# A nanobody against a bacterial SCP orthologue domain

The target is a bacterial SCP orthologue domain-containing protein from Actinomycetota.

Target sequence: MAARRSIDPAKTRAAVSSLAEWLRDPGRRPEPGRSELGDAVRLTARTLAAVAPGSSVEVRVPPFVAVQCISGPEHRRGNPPNVVETDARTWLLLATGLQTVTDAAATGALQLSGSRAGEIGQWLPLVAIDGG

Starting nanobody, numbered sequentially along the chain: QVQLVESGGGSVQPGESLRLSCQASGRTIDNWVLAWYRQAPGKQRELVARILFFDIAHYGDSAWGRFTISRDNTRNTVYLQMTSLNVEDTAVYYCNGLDVGSEDGDPNEEYWGRGTQVTVSS

Here is the predicted structure of the unmutated complex.
Amino acid sequence: MAARRSIDPAKTRAAVSSLAEWLRDPGRRPEPGRSELGDAVRLTARTLAAVAPGSSVEVRVPPFVAVQCISGPEHRRGNPPNVVETDARTWLLLATGLQTVTDAAATGALQLSGSRAGEIGQWLPLVAIDGG
Amino acid sequence: QVQLVESGGGSVQPGESLRLSCQASGRTIDNWVLAWYRQAPGKQRELVARILFFDIAHYGDSAWGRFTISRDNTRNTVYLQMTSLNVEDTAVYYCNGLDVGSEDGDPNEEYWGRGTQVTVSS
């Protein structure tokens, strides 16, 4: 469990912007290094946890990060937990608004478990990568 | 003491526009998540619009395409421009702010305004 939220909005924007061309066109750009990719994923996931604090939904982007977010009733015994799981590029497409939760789920790149997992869409995007 | 005060509500006819304002005092809003919620009688409170500290805006389904949230950090104010209003938009509109603590272990603090009435009727 994260004991506190720690975000740096300017650092987060910079980390995502350095990957923008690859996010838009992965065929024309080399894959980012693992360190660059991990930094962007962790910073954006932690931003979600900070702007939507709570423990109702868990977002997993293996192997880089898992965060809890979104307020509301605690998970009840007998109900499945609310989990969002996806890969790093799909997460960053969602975080930047280049892809929607609906589209990512339809392709199978984003896995939603539990009745509230889709609520993360109400908090996306988190960061702009064009001249905002 | 931190306060949020809404203004700009009133009565209008369907199709008309209103602009709501929410003035923050006691702290600057630069690193705040700001939002407008609304509640009609007998209904649950619902998100209308939210704006993050990068000026990224999110809209609830009822507001999509008709409302615009904006912020002016130099005036410590958040706005909701509402257009194409209809009778289903009748509600009390509440300003909400979350001061996202990022240093020195300060906790996040959430604040609500007292609300401003918007009435859309023929």

All structures and outcomes here come from computer prediction, with nothing measured in the lab.

## CDR2 and the target's C-terminal stretch

Trial 1 makes I56R and H58R in the nanobody's CDR2. I56 lies against target P125, V127 and A128, while H58 hydrogen-bonds to the backbone of target Q122 and P125 and touches W123 and L124. The pair is predicted to be severely deleterious, and the complex cannot be placed reliably. Long, charged arginines probably suit this largely nonpolar stretch poorly.

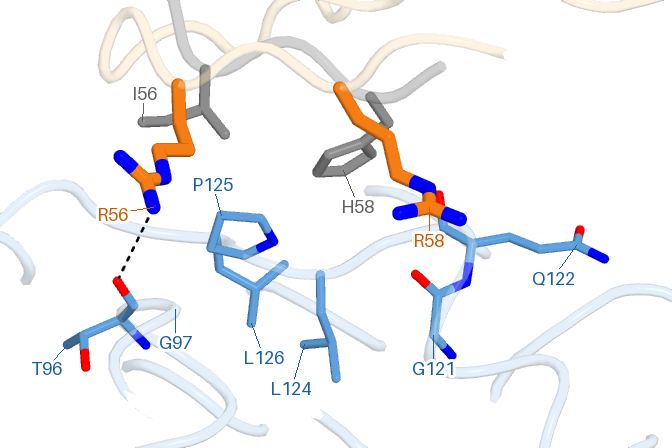
I56R and H58R near target Q122, L124 and P125, with old side chains gray, new ones orange and target residues blue. Dashes in these pictures mark polar contacts in a single prediction; the text follows the consensus of the predictions, so the two can differ.

Trial 2 returns to the start for L52W and I56Y. L52 sits between target V51 and L126, and I56 covers P125, V127 and A128. This variant scores far below the start. No dependable binding mode emerges, perhaps because one or both rings are too bulky.

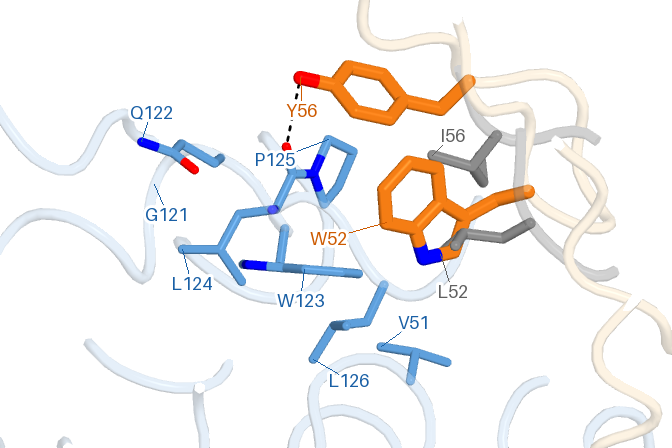
L52W and I56Y with target V51, W123, P125 and L126.

Trial 3 combines R50S in CDR2 with S102G in CDR3. R50 rests on target W123 and hydrogen-bonds to the Q122 backbone, whereas S102 only grazes target S6. The result is a much poorer predicted binder, with no settled position. Serine is probably too short to do arginine's job.

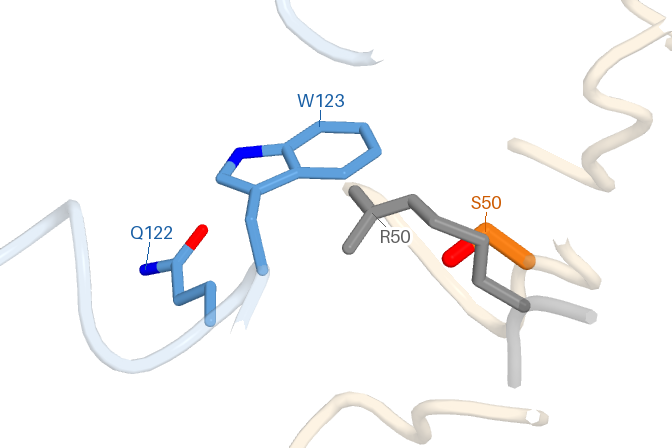
R50S beside target Q122 and W123.

Trial 4 introduces L52R and F54H. L52 contacts target V51 and L126, and F54 meets target P9, R13 and V127. Together they are predicted to be highly damaging, leaving the docking uncertain. Both put polar groups into hydrophobic contacts, and either could be responsible.

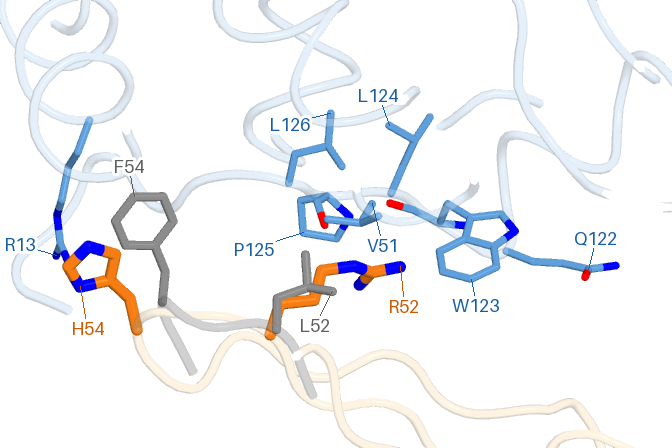
L52R and F54H, laid onto the earlier pose, near target R13, V51 and L126.

## The base of CDR2 and its CDR3 neighbors

In trial 5, R50A accompanies S102G, again replacing the partner of target Q122 and W123 and the serine near target S6. It scores below the start. A50 still touches W123 but cannot make the hydrogen bond, a likely cost. G102 brushes target S6 and I7, and nanobody L47 and P107 pick up target W123 and R4, respectively, without making up the difference.

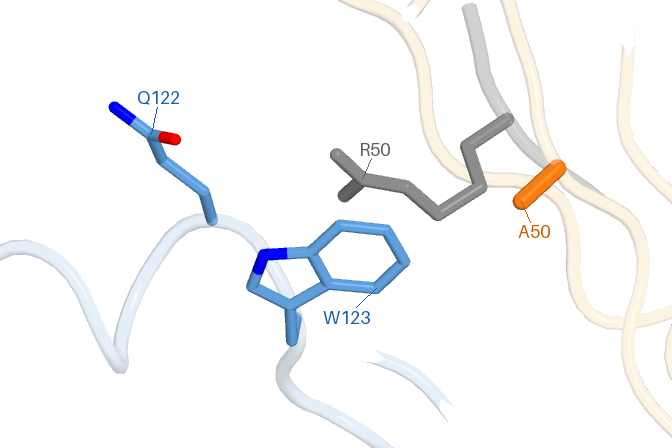
R50A next to target Q122 and W123.

Trial 6 pairs R50L with N108Q in CDR3. R50 engages target Q122 and W123, and N108 skims target A50. The predicted effect is strongly deleterious, with no trustworthy arrangement of the chains. Leucine offers nonpolar bulk but no side-chain donor, which again points to arginine's polar tip.

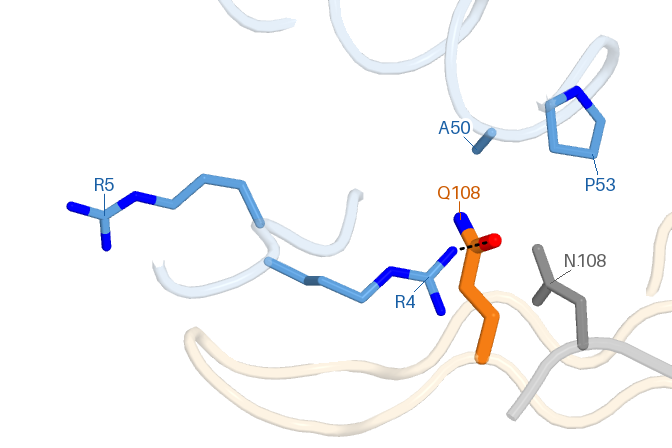
N108Q among target R4, R5, A50 and P53.

Trial 7 tests I56Y with H58N, at the residues that line the target from Q122 to A128. The variant falls far below the start and has no reliable pose. Asparagine can hydrogen-bond but may lack histidine's reach and flat ring, though Y56 could equally be the problem.

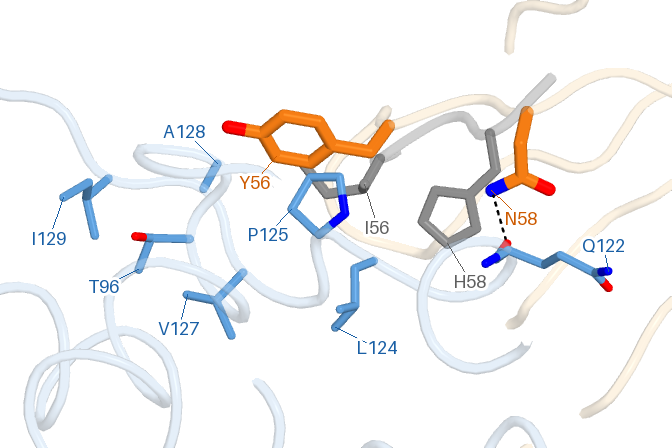
I56Y and H58N along target Q122, L124, P125, V127 and A128.

Trial 8 shrinks two side chains through F53I and L98V. F53, in CDR2, touches target I7, P9 and V51; L98, in CDR3, touches target V51 and P53. This is a poorer predicted binder. I53 keeps only I7, V98 has no steady contact, and the nanobody shifts, losing the R50 bond to target Q122. The smaller residues seem to underfill the patch around V51.

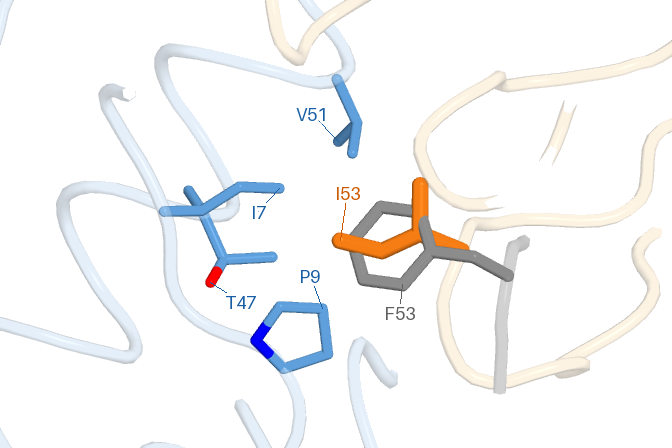
F53I with target I7, P9, T47 and V51.

Trial 9 applies R50Y and I56R, replacing the contacts with target Q122 and W123 and with P125, V127 and A128. They are predicted to be very damaging, and the complex is left undefined. Losing R50's hydrogen bond or charging a nonpolar site could each explain it. The start remains the running best.

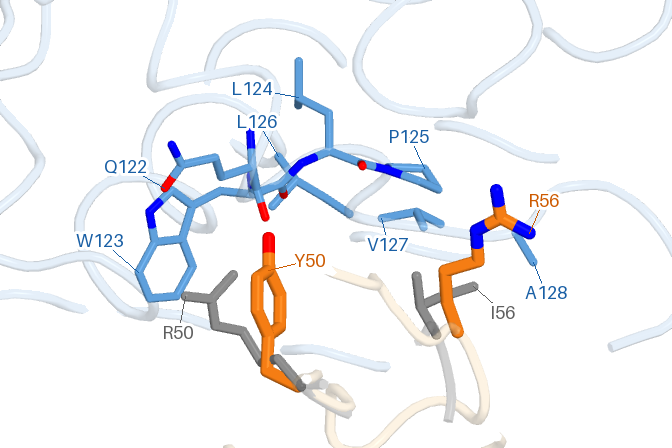
R50Y and I56R, laid onto the earlier pose, along target Q122 through A128.

## The tip of CDR2 and the target's N-terminal segment

Trial 10 makes F54Y and N108R. F54 lies against target P9, R13 and V127, and N108 has only a glancing contact with target A50. The pair is predicted to be beneficial and becomes the running best. Y54 retains those neighbors, adds target A128 and hydrogen-bonds to the P9 backbone. R108 reaches target P53, although it comes near the like charge of target R5. Either substitution could supply the gain.

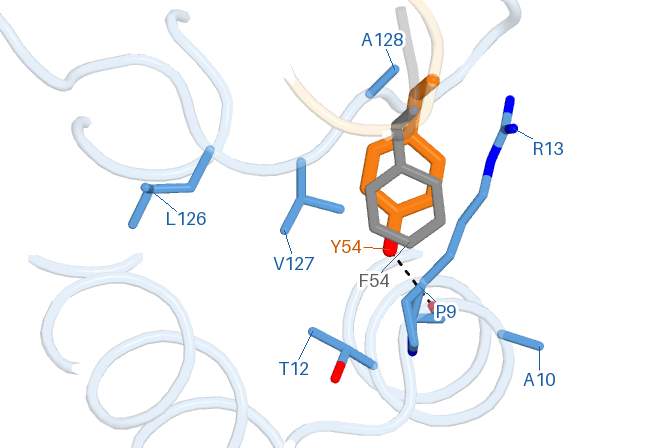
F54Y among target P9, A10, R13, V127 and A128.

Trial 11 adds D55G in CDR2 and D104E in CDR3, where neither aspartate has a lasting target contact. It scores below the running best. G55 stays clear of the target, E104 meets target R4, and nanobody R108 gains a hydrogen bond to the backbone of target A49. These contacts do not explain the decline; glycine may loosen the CDR2 turn.

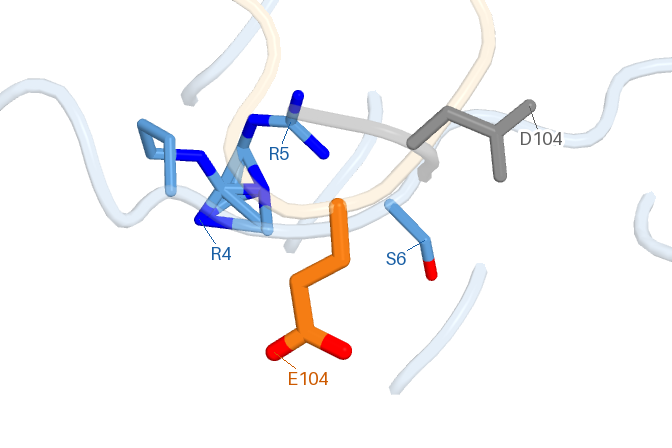
D104E near target R4, R5 and S6, with the old binder laid onto the new pose.

Trial 12 combines the reversion Y54F with I56V. Y54 bonds to the target P9 backbone and touches R13, V127 and A128, while I56 spans target P125 through A128. The change is predicted to be neutral, so the running best stands. F54 contacts target P9, T12, R13, T47 and V127, and a backbone hydrogen bond links it to R13. V56 keeps P125 and V127. The tyrosine hydroxyl therefore looks dispensable, at least alongside valine.

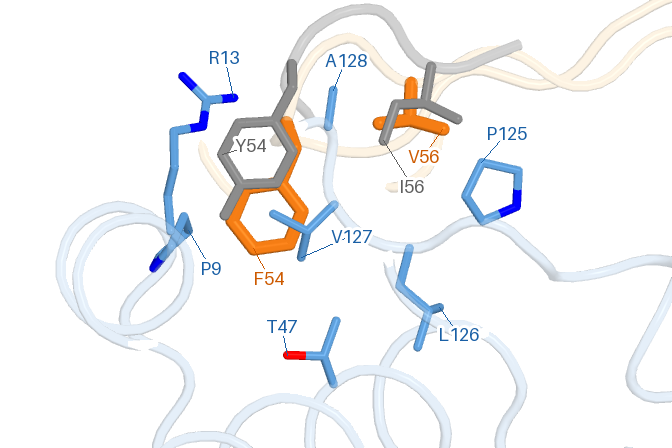
Y54F and I56V with target P9, R13, T47, P125 and V127.

Trial 13 brings in F53Y and S102G. F53 rests against target I7, P9 and V51, with S102 at the fringe of target S6. The variant is a poorer predicted binder than the running best. Y53 loses V51, although G102 forms a backbone hydrogen bond with S6 and nanobody R108 bonds to the target A49 backbone. A hydroxyl may be unwelcome in this nonpolar patch, but the glycine cannot be excluded.

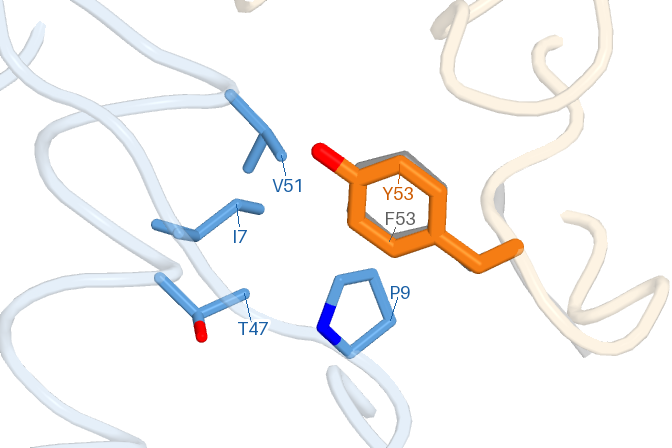
F53Y beside target I7, P9, T47 and V51.

Trial 14 enlarges two rings with Y54W and H58Y. Y54 hydrogen-bonds to the backbone of target P9, and H58 to that of target Q122, L124 and P125. The substitutions are predicted to be deleterious. W54 touches P9, R13, L126 and V127, while Y58 only leans on Q122. Neither keeps its hydrogen bonds, and given trial 12, the histidine's are the likelier loss to matter.

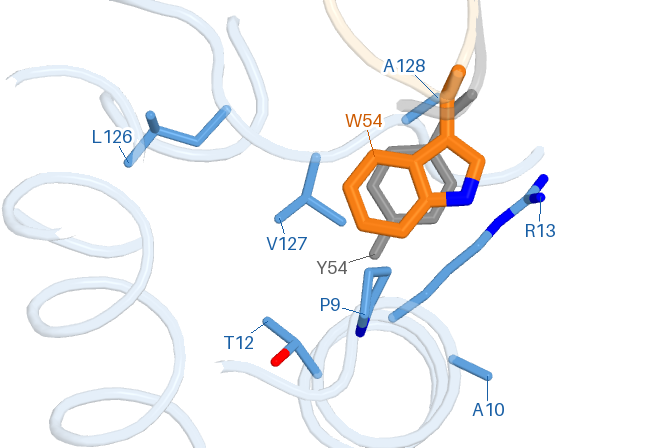
Y54W amid target P9, R13, L126 and V127.

Trial 15 tries F53W with D104E. F53 contacts target I7, P9 and V51, and D104 has no regular partner. This variant scores above the running best and replaces it. W53 holds the same neighbors and extends to target T47, while E104 makes no steady contact. Fuller packing by the indole is the plausible reason, though it is not tested alone.

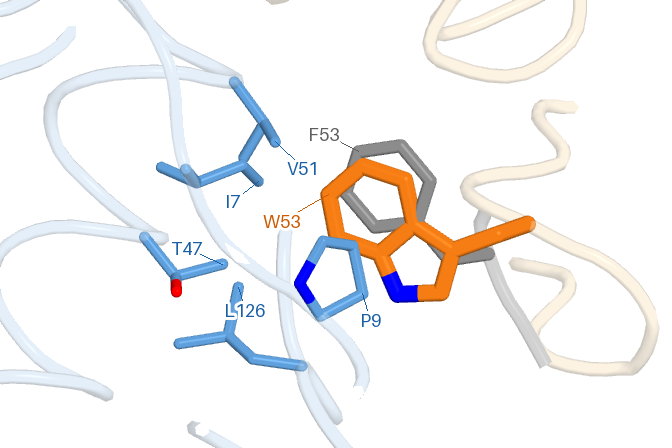
F53W with target I7, P9, T47, V51 and L126.

## CDR2 and the flanking loops

Trial 16 makes R50S and H58Y, at the residues that bond to the target Q122 backbone and touch W123. It scores far below the running best, without a credible docked structure. Removing both side chains probably leaves this stretch of target backbone unanchored.

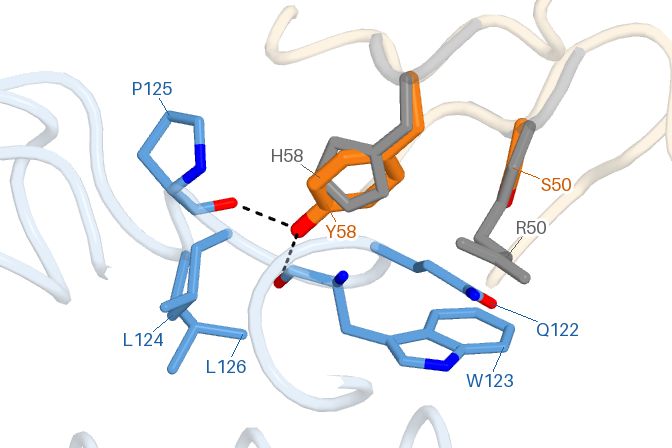
R50S and H58Y along target Q122 through L126.

Trial 17 couples R50F with E109K in CDR3. R50 holds target Q122 and W123, whereas E109 has no persistent contact. The outcome is a far poorer predicted binder. F50 still meets W123 but lacks the hydrogen bond, K109 finds no partner, and nanobody L98 loses target V51. Covering W123 is apparently not enough, and reversing a charge against an arginine-rich target may add to the cost.

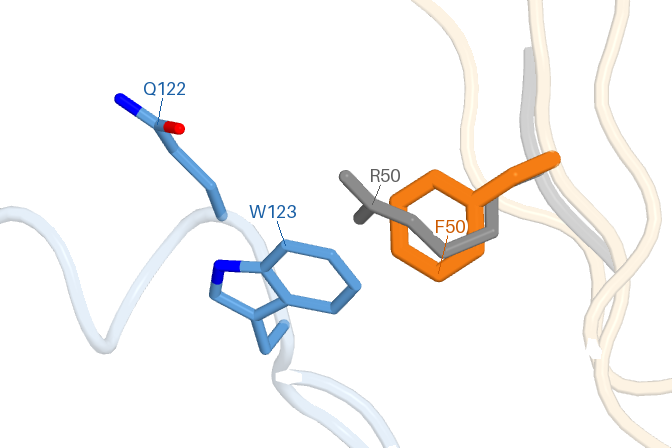
R50F beside target Q122 and W123.

Trial 18 introduces N31L in CDR1 and D106Y in CDR3, neither of which starts with a steady target contact. The pair is predicted to be advantageous and is carried forward. L31 now lies against target P9, while Y106 remains off the interface. The leucine probably extends the hydrophobic patch, although an indirect effect of Y106 is possible.

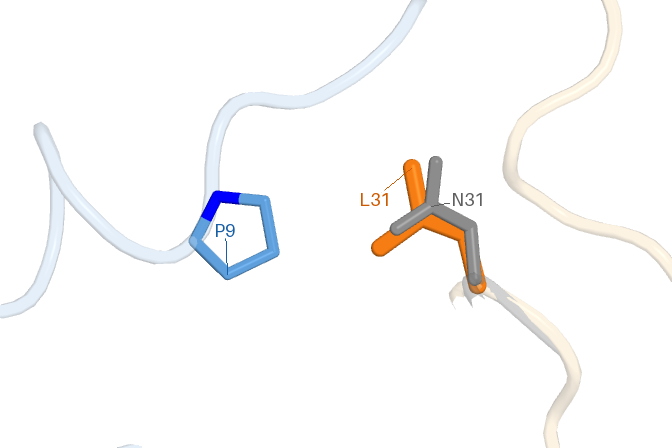
N31L next to target P9.

## The interface as a whole

The best design overall comes from trial 18 and carries N31L, F53W, F54Y, D104E, D106Y and N108R. It is a far better predicted binder than the start, with a confidently modelled interface. In this model, Y54 hydrogen-bonds to the backbone of target A10, and nanobody V100 and E104 make backbone hydrogen bonds with target S6 and R4, respectively.

Final sequence: QVQLVESGGGSVQPGESLRLSCQASGRTIDLWVLAWYRQAPGKQRELVARILWYDIAHYGDSAWGRFTISRDNTRNTVYLQMTSLNVEDTAVYYCNGLDVGSEEGYPREEYWGRGTQVTVSS

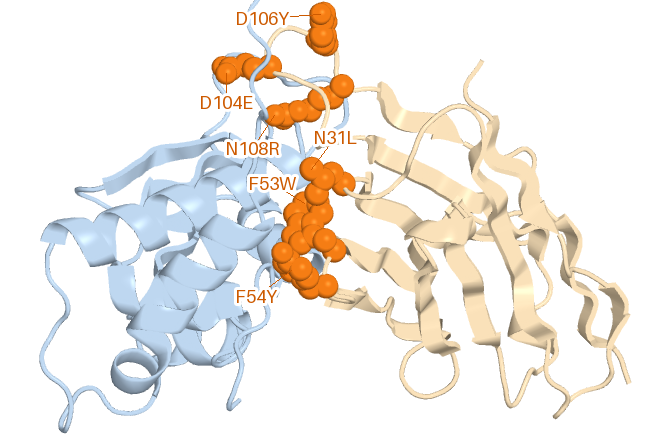
The final complex, with the target pale blue, the nanobody pale orange and side chains that differ from the start as orange spheres.

The predictions favor a binder that grips the target's backbone from Q122 to P125 and covers the nonpolar surface beside it. Nanobody R50 and H58 supply the grip, and every variant replacing either fares worse, though always with a second substitution present. Moderate aliphatic side chains suit the adjoining surface: leucine at 52 against target V51 and L126, and isoleucine or valine at 56 against target P125 and V127.

Around target I7, P9 and V51, the models prefer tryptophan at nanobody position 53 and tyrosine or phenylalanine at 54, supported by L31, V33 and V100, with L98 against target P53. They argue against arginine or large rings at 52 and 56, smaller side chains at 53 and 98, a hydroxyl at 53, and anything that gives up the hydrogen bonds of R50 and H58.